User: What is the target, and where is its binding site?

Model: It is an HMA domain-containing protein from Betaproteobacteria, possibly just one domain of it. The site spans a helical face and a neighboring loop and strand. All structures and binding outcomes here are computed predictions, not measurements.

User: Here is the target: MPETIFHIPTMRTQDDADAVMFELQDLPCVNQADVHLAEQTAWISHTAMIAPEDLAAALAEAGYEARVQGA

And the starting design, a 90-residue minibinder: DNGLSSASVTMLNLAPEDGRVKALIQFKDGNVEIFISEEDAAEFRRVFRGFKRMVRASKSPAEKARLLRQWKVFLANFVDRVIREARARQ

Co-folded model of the target and the binder:
């Protein structure tokens, strides 16, 4: 099961974390997600049918720059 | 209500499966998978799209936060209903 970890430097408050979770809410092929506000990271479990770049694009549309960690 | 409380729902994702719709429901402490009707799935998508539009059009951080709290209330209520309906079909 593919997992992607994003760093999201503009996610600074709990309201931002809620917004990020909201945007992941209806994305196809996302199974689970966890947001870690103190580290400004999002962990996402997804199928191989969606690329990390597509996940990042969805977050960017909501105003949250997301960069894959370990890339 | 034992760790499957709708108040602890963090995410719900919909996936097609063999002509049905599977809802993967993430709680704080675990996951539940159930099948829901296409009518319920359409309602969820329609309501989510409406909230998404309002959040993106919001004029202030306070309005955005209020909308996201309202979304979480809807999500909790929706999950409670579809789980109860799934259990009633037994």
């Amino acid at each position: 099961m593919p997992e992607t970890i994003f760093h999201i430097p503009t996610m600074r408050t709990q309201d931002d974390a809620d917004a990020v979770m909201f945007e992941l809410q209806d994305l196809p092929c996302v199974n689970q997600a966890d947001v870690h506000l103190a580290e400004q990271t999002a962990w996402i479990s997804h199928t191989a049918m969606i690329a990390p770049e597509d996940l990042a694009a969805a977050l960017a549309e909501a105003g949250y720059e997301a960069r894959v960690q370990g890339a | 209500d034992n760790g499957l409380s709708s108040a602890s729902v963090t995410m719900l994702n919909l996936a097609p499966e063999d002509g049905r719709v599977k809802a993967l429901i993430q709680f704080k402490d675990g996951n539940v998978e159930i099948f829901i009707s296409e009518e319920d799935a359409a309602e969820f998508r329609r309501v989510f799209r409406g909230f998404k539009r309002m959040v993106r059009a919001s004029k202030s951080p306070a309005e955005k936060a209020r909308l996201l709290r309202q979304w979480k209330v809807f999500l909790a209520n929706f999950v409670d209903r579809v789980i109860r309906e799934a259990r009633a079909r037994q």

How do they meet?

Model: The binder's helices surround target Phe22, with salt bridges to target Asp18 and Glu23. Its strands and a loop lie against target residues from Met21 to Ala33. Each mutant is built on and compared with the reference, the best design so far.

User: What would you expect F48R with R56K to do to binding?

Model: Probably nothing. In binder helix 1, Arg48 trades packing on target Gln25 for a salt bridge to target Asp26 and a hydrogen bond to the target's Phe22 backbone. Lys56 loses arginine's salt bridge to target Glu23, so gain and loss may cancel.

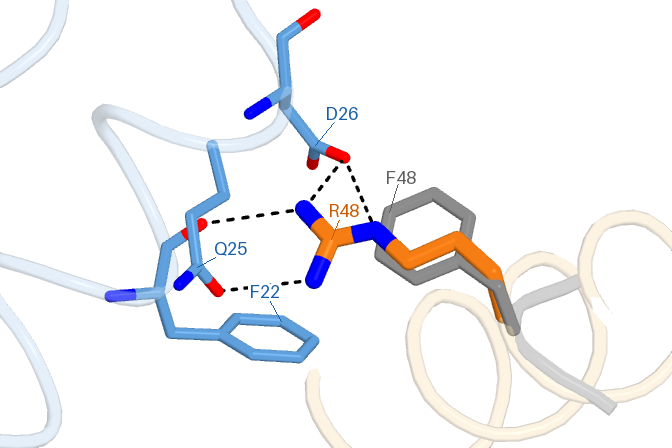
F48R near target Phe22, Gln25 and Asp26, with the old binder overlaid on the new pose, the old side chain gray, the new orange and target residues blue. These views use one predicted model apiece and draw its polar contacts as dashes; the text follows the consensus of the predictions, so the two can differ.

User: T10V with R56Y: keep or toss?

Model: Either; predicted binding is unaffected, and a tie leaves the reference in place. In strand 1, Val10 rests against target Met21, which threonine only grazes. Binder Tyr56 reaches target Glu23 with a hydrogen bond instead of a salt bridge.

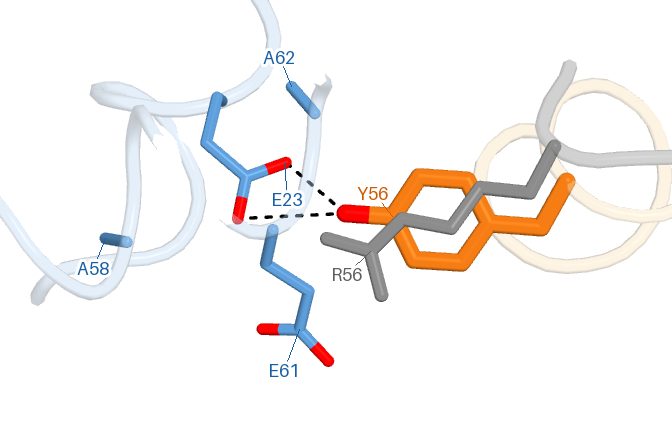
R56Y near target Glu23, Ala58, Glu61 and Ala62.

User: Is L24Y with Q26I a downgrade from the reference?

Model: No, a lateral move in the prediction. In strand 2, Tyr24 gives up leucine's contact with target Asn31. Ile26 still touches target Gln32, but its nonpolar side chain cannot hydrogen-bond to the target's Ala33 backbone. Both lost contacts seem dispensable here.

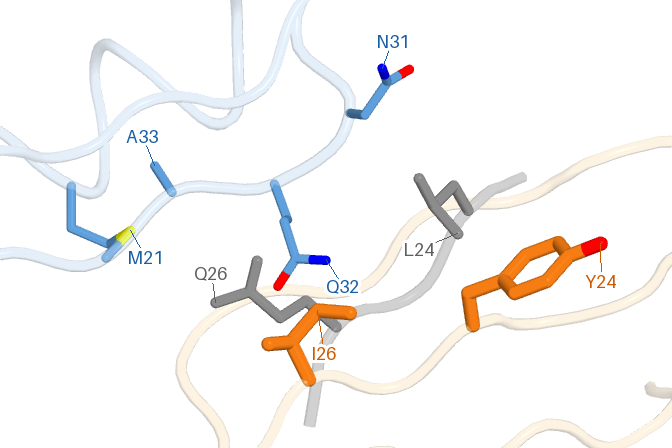
Q26I and L24Y near target Asn31, Gln32 and Ala33.

User: Where does the N13S, W71T mutant land relative to the reference?

Model: On par, as modelled. In the binder's loop, Ser13 preserves the hydrogen bond to the target's Val30 backbone. In helix 2, the much smaller Thr71 loses target Gln25 but still reaches target Phe22.

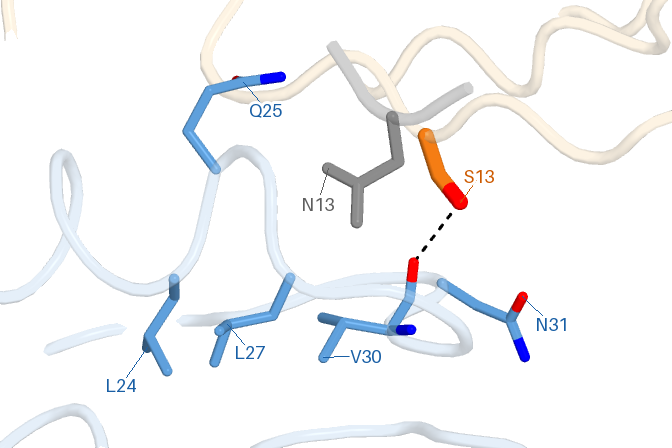
N13S near target Gln25, Val30 and Asn31.

User: Q26M with N31S: good idea or bad idea?

Model: Neither, really; computed binding holds steady. Binder Met26 stays against target Gln32 without the bond to target Ala33, and Ser31 in strand 3 gives up only a marginal contact. Elsewhere, binder Arg69 gains a salt bridge to target Asp15.

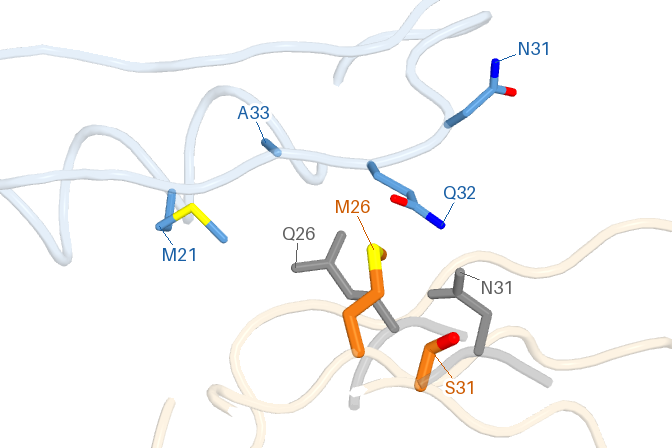
Q26M and N31S near target Asn31, Gln32 and Ala33.

User: What should L24F with K72L do to binding?

Model: Probably weaken it greatly, and no reliable complex emerges. Leucine cannot replace the salt bridge from Lys72, in binder helix 2, to target Asp18. Since binder position 24 tolerates tyrosine, the lost charge is the likelier cause, though neither substitution is tested alone.

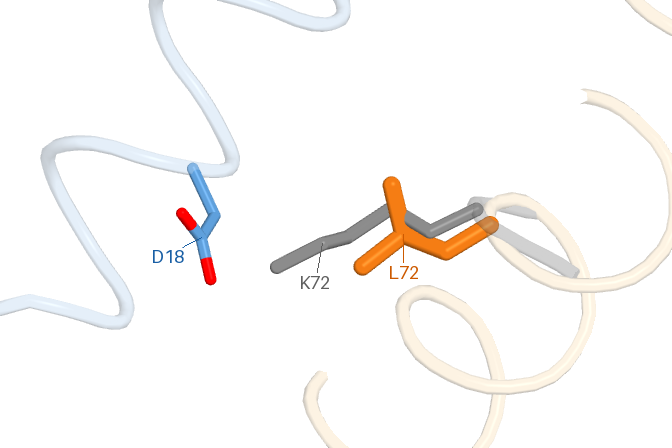
K72L near target Asp18, with the mutant overlaid on the earlier pose.

User: M11S with L75E: keep or toss?

Model: Toss; predicted binding worsens, and the binder's placement becomes uncertain. In the reference, Met11 in strand 1 covers target Met21, Leu24 and Gln25, while Leu75 in helix 2 grazes that glutamine. Making both polar may cost hydrophobic packing at the interface or within the binder.

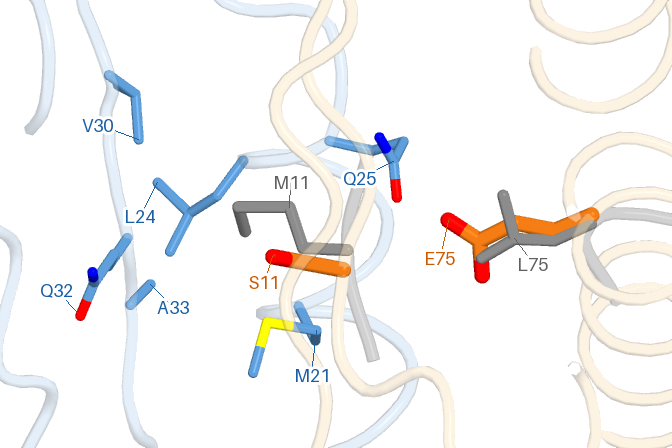
M11S and L75E near target Met21, Leu24 and Gln25, overlaid on the earlier pose.

User: Should F51V with W71L count as a downgrade?

Model: Yes, a large predicted one, with no dependable pose. Binder Phe51 and Trp71 normally meet target Phe22 from separate helices, and removing both rings may open its pocket. The earlier tolerance of Thr71 points toward position 51 or the combination.

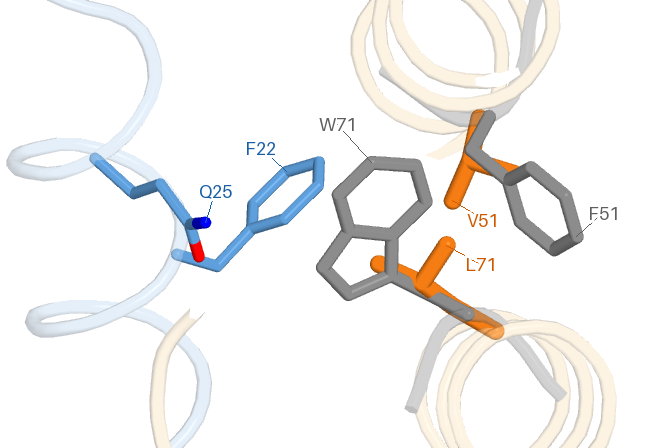
W71L and F51V near target Phe22 and Gln25.

User: Where does M11A with L24I land?

Model: Level with the reference, by prediction. Binder Ala11 retains only target Gln25, while Ile24 keeps leucine's contact with target Asn31. Methionine's bulk thus seems optional, suggesting that the M11S, L75E setback comes from serine's polarity or the added glutamate.

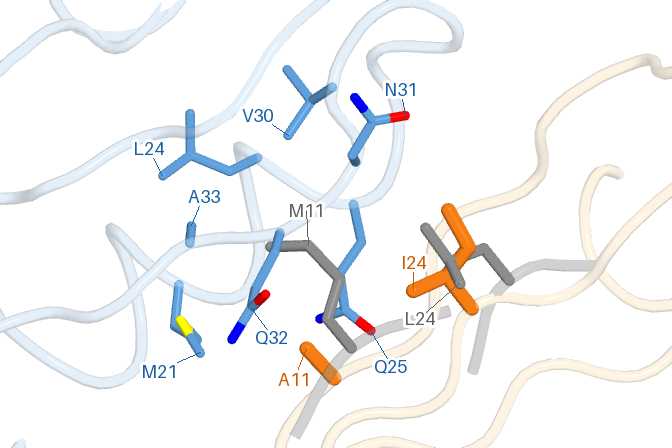
M11A and L24I near target Met21, Gln25 and Asn31.

User: K52N with V55F: good or bad for binding?

Model: Bad; predicted binding drops sharply, leaving no trustworthy arrangement. Lys52 and Val55 in binder helix 1 both lie against target Phe22 in the reference. Asparagine lacks lysine's long hydrocarbon stem, and phenylalanine may crowd the pocket; either could be responsible.

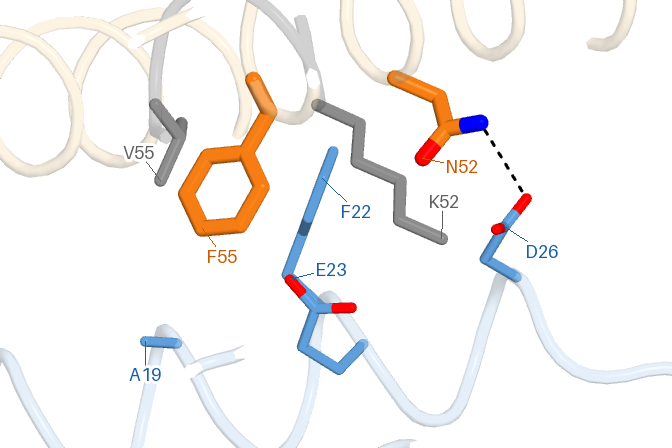
V55F and K52N near target Ala19, Phe22, Glu23 and Asp26.

User: What would you expect from Q26Y with F44A?

Model: Probably weaker binding. Binder Tyr26 lies against target Asn31 and Gln32 but loses the bond to target Ala33. Ala44 in helix 1 no longer reaches target Gln25, nor does binder Trp71. Since other substitutions at 26 have been tolerated, a gap left by the missing Phe44 ring is a plausible cause.

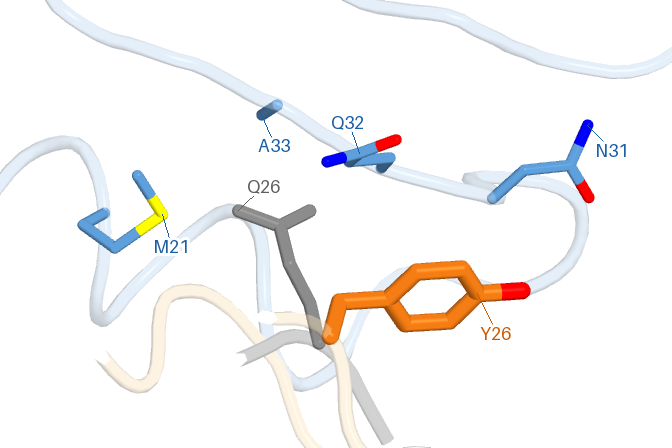
Q26Y near target Asn31, Gln32 and Ala33.

User: L12T with L68A: keep or toss?

Model: Toss; modelled binding is far worse, and the pose is unresolved. In the reference, Leu68 in helix 2 covers target Asp18, Ala19 and Phe22, while loop residue Leu12 makes a backbone hydrogen bond with target Gln25. Alanine may be too short to shield that phenylalanine, though the loop substitution could contribute.

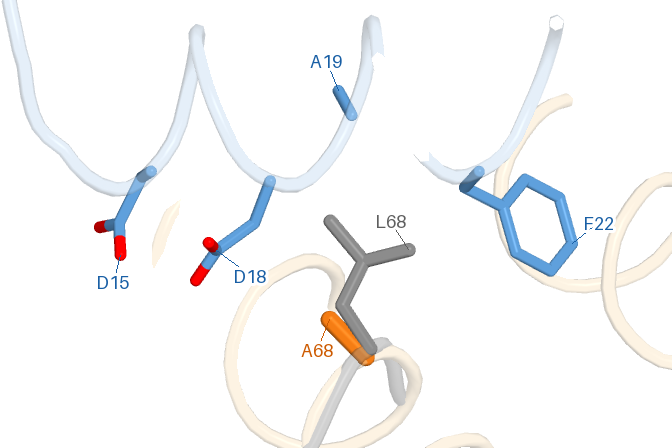
L68A near target Asp18, Ala19 and Phe22, overlaid on the earlier pose.

User: Is N13T with N31Q a downgrade?

Model: No, the prediction is essentially unchanged. Binder Thr13 loses the hydrogen bond to target Val30, while the binder's longer Gln31 reaches target Gln32 and hydrogen-bonds to it. One polar contact may offset the other.

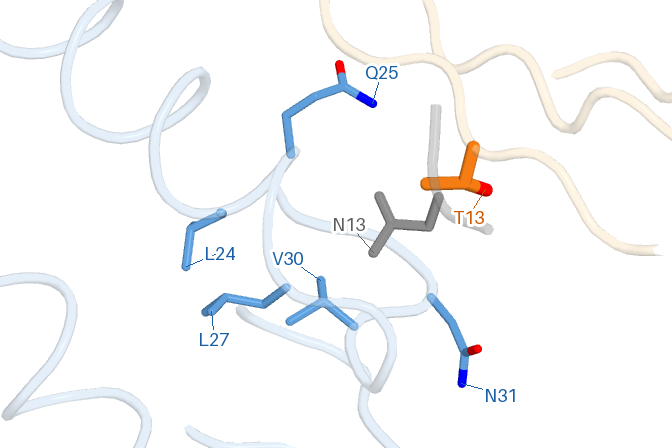
N13T near target Gln25, Val30 and Asn31.

User: Where does L24H with W71F fall against the reference?

Model: On par, as computed. Binder His24 only brushes target Asn31, where leucine makes fuller contact. Binder Phe71 loses target Gln25 but keeps a ring against target Phe22, which appears sufficient.

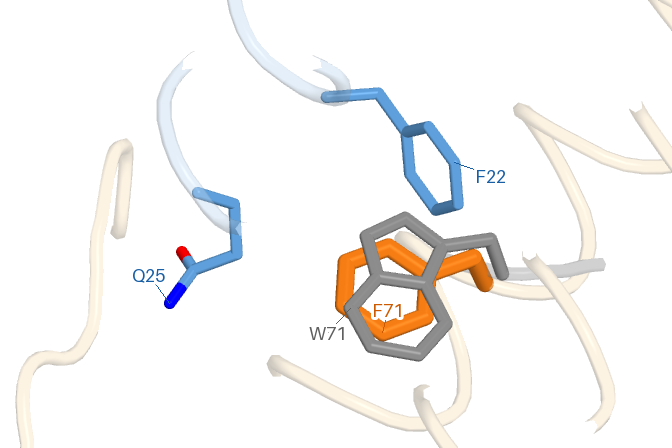
W71F near target Phe22 and Gln25.

User: R56Y with W71F: good idea or bad?

Model: Neither; expected binding holds steady. Binder Tyr56 replaces the salt bridge to target Glu23 with a hydrogen bond and packing. Here binder Phe71 keeps both of tryptophan's target partners, Phe22 and Gln25.

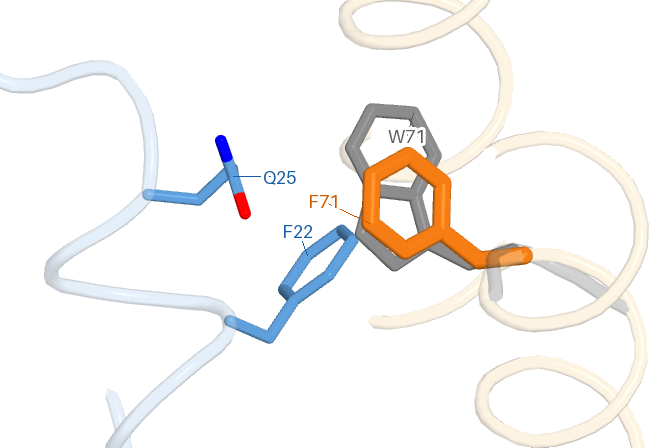
W71F beside target Phe22 and Gln25.

User: What, if anything, should L12Y with F44R do to binding?

Model: Probably nothing. Binder Tyr12 gives up the backbone hydrogen bond but spreads over target Gln25, Val30, Asn31 and Gln32. Binder Arg44 hardly reaches that Gln25, and binder Met11 loses its packing. The new aromatic surface may just repay those losses.

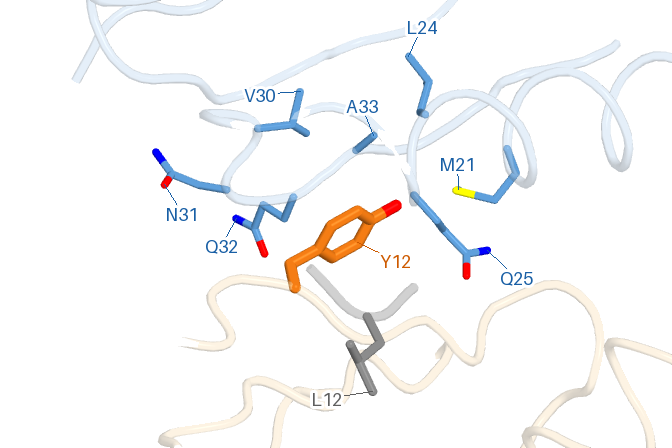
L12Y near target Gln25, Val30, Asn31 and Gln32.

User: F48H with V55I: keep or toss?

Model: Keep; predicted binding improves, and this mutant becomes the reference. In helix 1, His48 retains phenylalanine's contacts with target Phe22, Gln25 and Asp26 and adds a hydrogen bond to the Phe22 backbone. Arg48 makes that bond too, but without the Gln25 packing. Binder Ile55, slightly larger than valine, may fit target Phe22 more snugly. The credit cannot be divided between them.

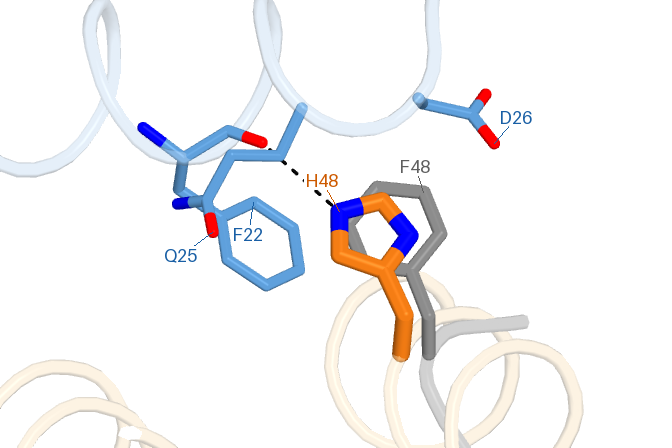
F48H near target Phe22, Gln25 and Asp26.

User: Is Q26L with R56Y a downgrade from this reference?

Model: Yes, a large one in the prediction. Binder Leu26 loses the bond to target Ala33. Binder Tyr56 hydrogen-bonds to target Glu23, but forfeits the salt bridge and the contact that arginine now makes with target Glu61. Similar substitutions are harmless in the starting design, so the contacts do not fully explain the drop.

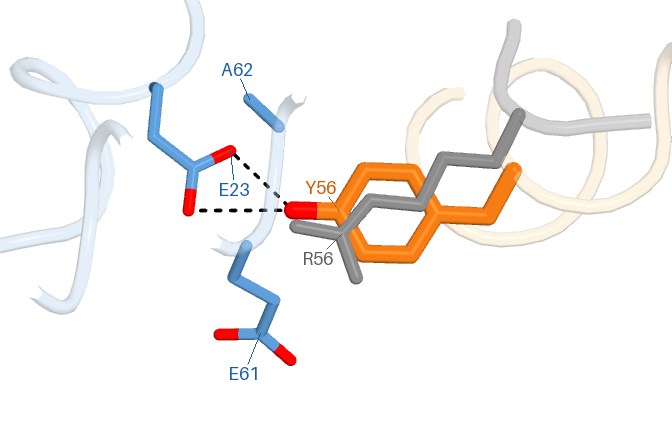
R56Y near target Glu23, Glu61 and Ala62.

User: Where does T10W with F44R land?

Model: Above the reference in predicted binding, so both substitutions carry forward. Where binder Thr10 only skims the surface, Trp10 spans target Met21, Leu24, Gln25 and Val30 through Ala33, while binder Met11 loses contacts there. Binder Arg44 hydrogen-bonds to the backbone of target Gln25, a residue Phe44 only grazes in the reference, and binder Val9 gains a backbone hydrogen bond with it too. F44R brings no gain alongside L12Y, which suggests that the broad tryptophan ring matters, without isolating it.

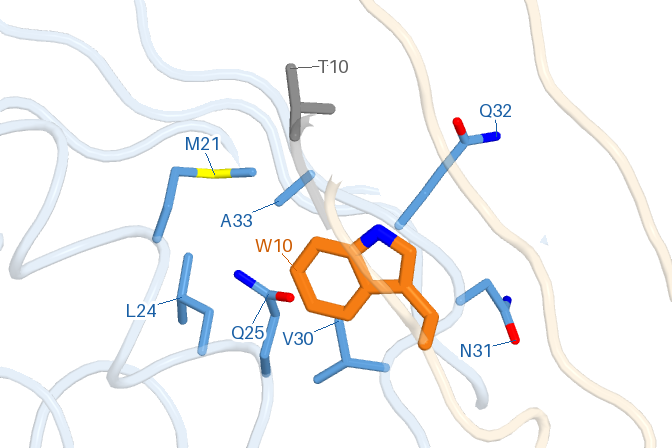
T10W near target Met21, Leu24, Gln25 and Val30 through Ala33, with the old binder overlaid on the new pose.

User: Which design is best overall?

Model: The one carrying T10W, F44R, F48H and V55I. It is predicted to bind far better than the start, with a confidently modelled interface.

Its sequence is: DNGLSSASVWMLNLAPEDGRVKALIQFKDGNVEIFISEEDAAERRRVHRGFKRMIRASKSPAEKARLLRQWKVFLANFVDRVIREARARQ

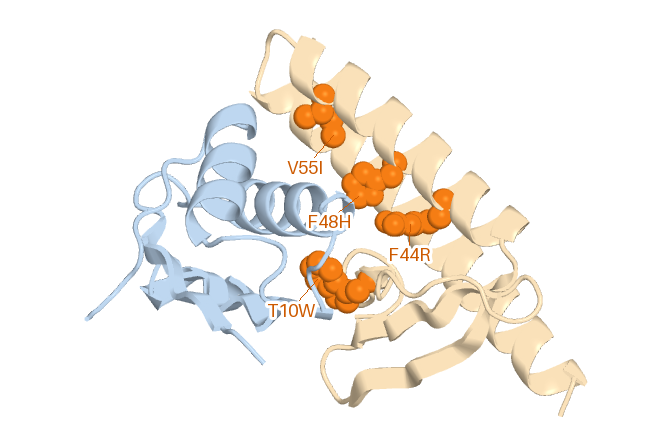
The whole final complex, with the target pale blue, the binder pale orange and side chains that differ from the start as orange spheres.

User: What does this target want from a binder?

Model: The predictions favor a close-fitting pocket around target Phe22, built from binder His48, Phe51, Lys52, Ile55, Leu68 and Trp71. That suggests a hydrogen-bonding ring at 48, an aromatic at 51, a long stem at 52 and medium aliphatic side chains at 55 and 68. Position 71 also accepts phenylalanine or threonine.

Around the pocket, they favor positive binder residues facing the target's acids: Lys72 at Asp18, Arg49 and Lys52 at Asp26, and Arg56 at Glu23 and Glu61. They also favor a broad aromatic at binder position 10, covering the patch between the target's helix and strand, together with Arg44 bonding to the target's Gln25 backbone. Binder positions 13, 24 and 31 look more forgiving.

The warnings all come from paired substitutions. The predictions argue against shrinking binder residues 44, 51, 52 or 68, putting a bulky ring at 55, removing the charge at 72, or making 11 and 75 polar together. Once His48 and Ile55 are present, they favor keeping binder Gln26 and Arg56, even though both seem replaceable in the starting design.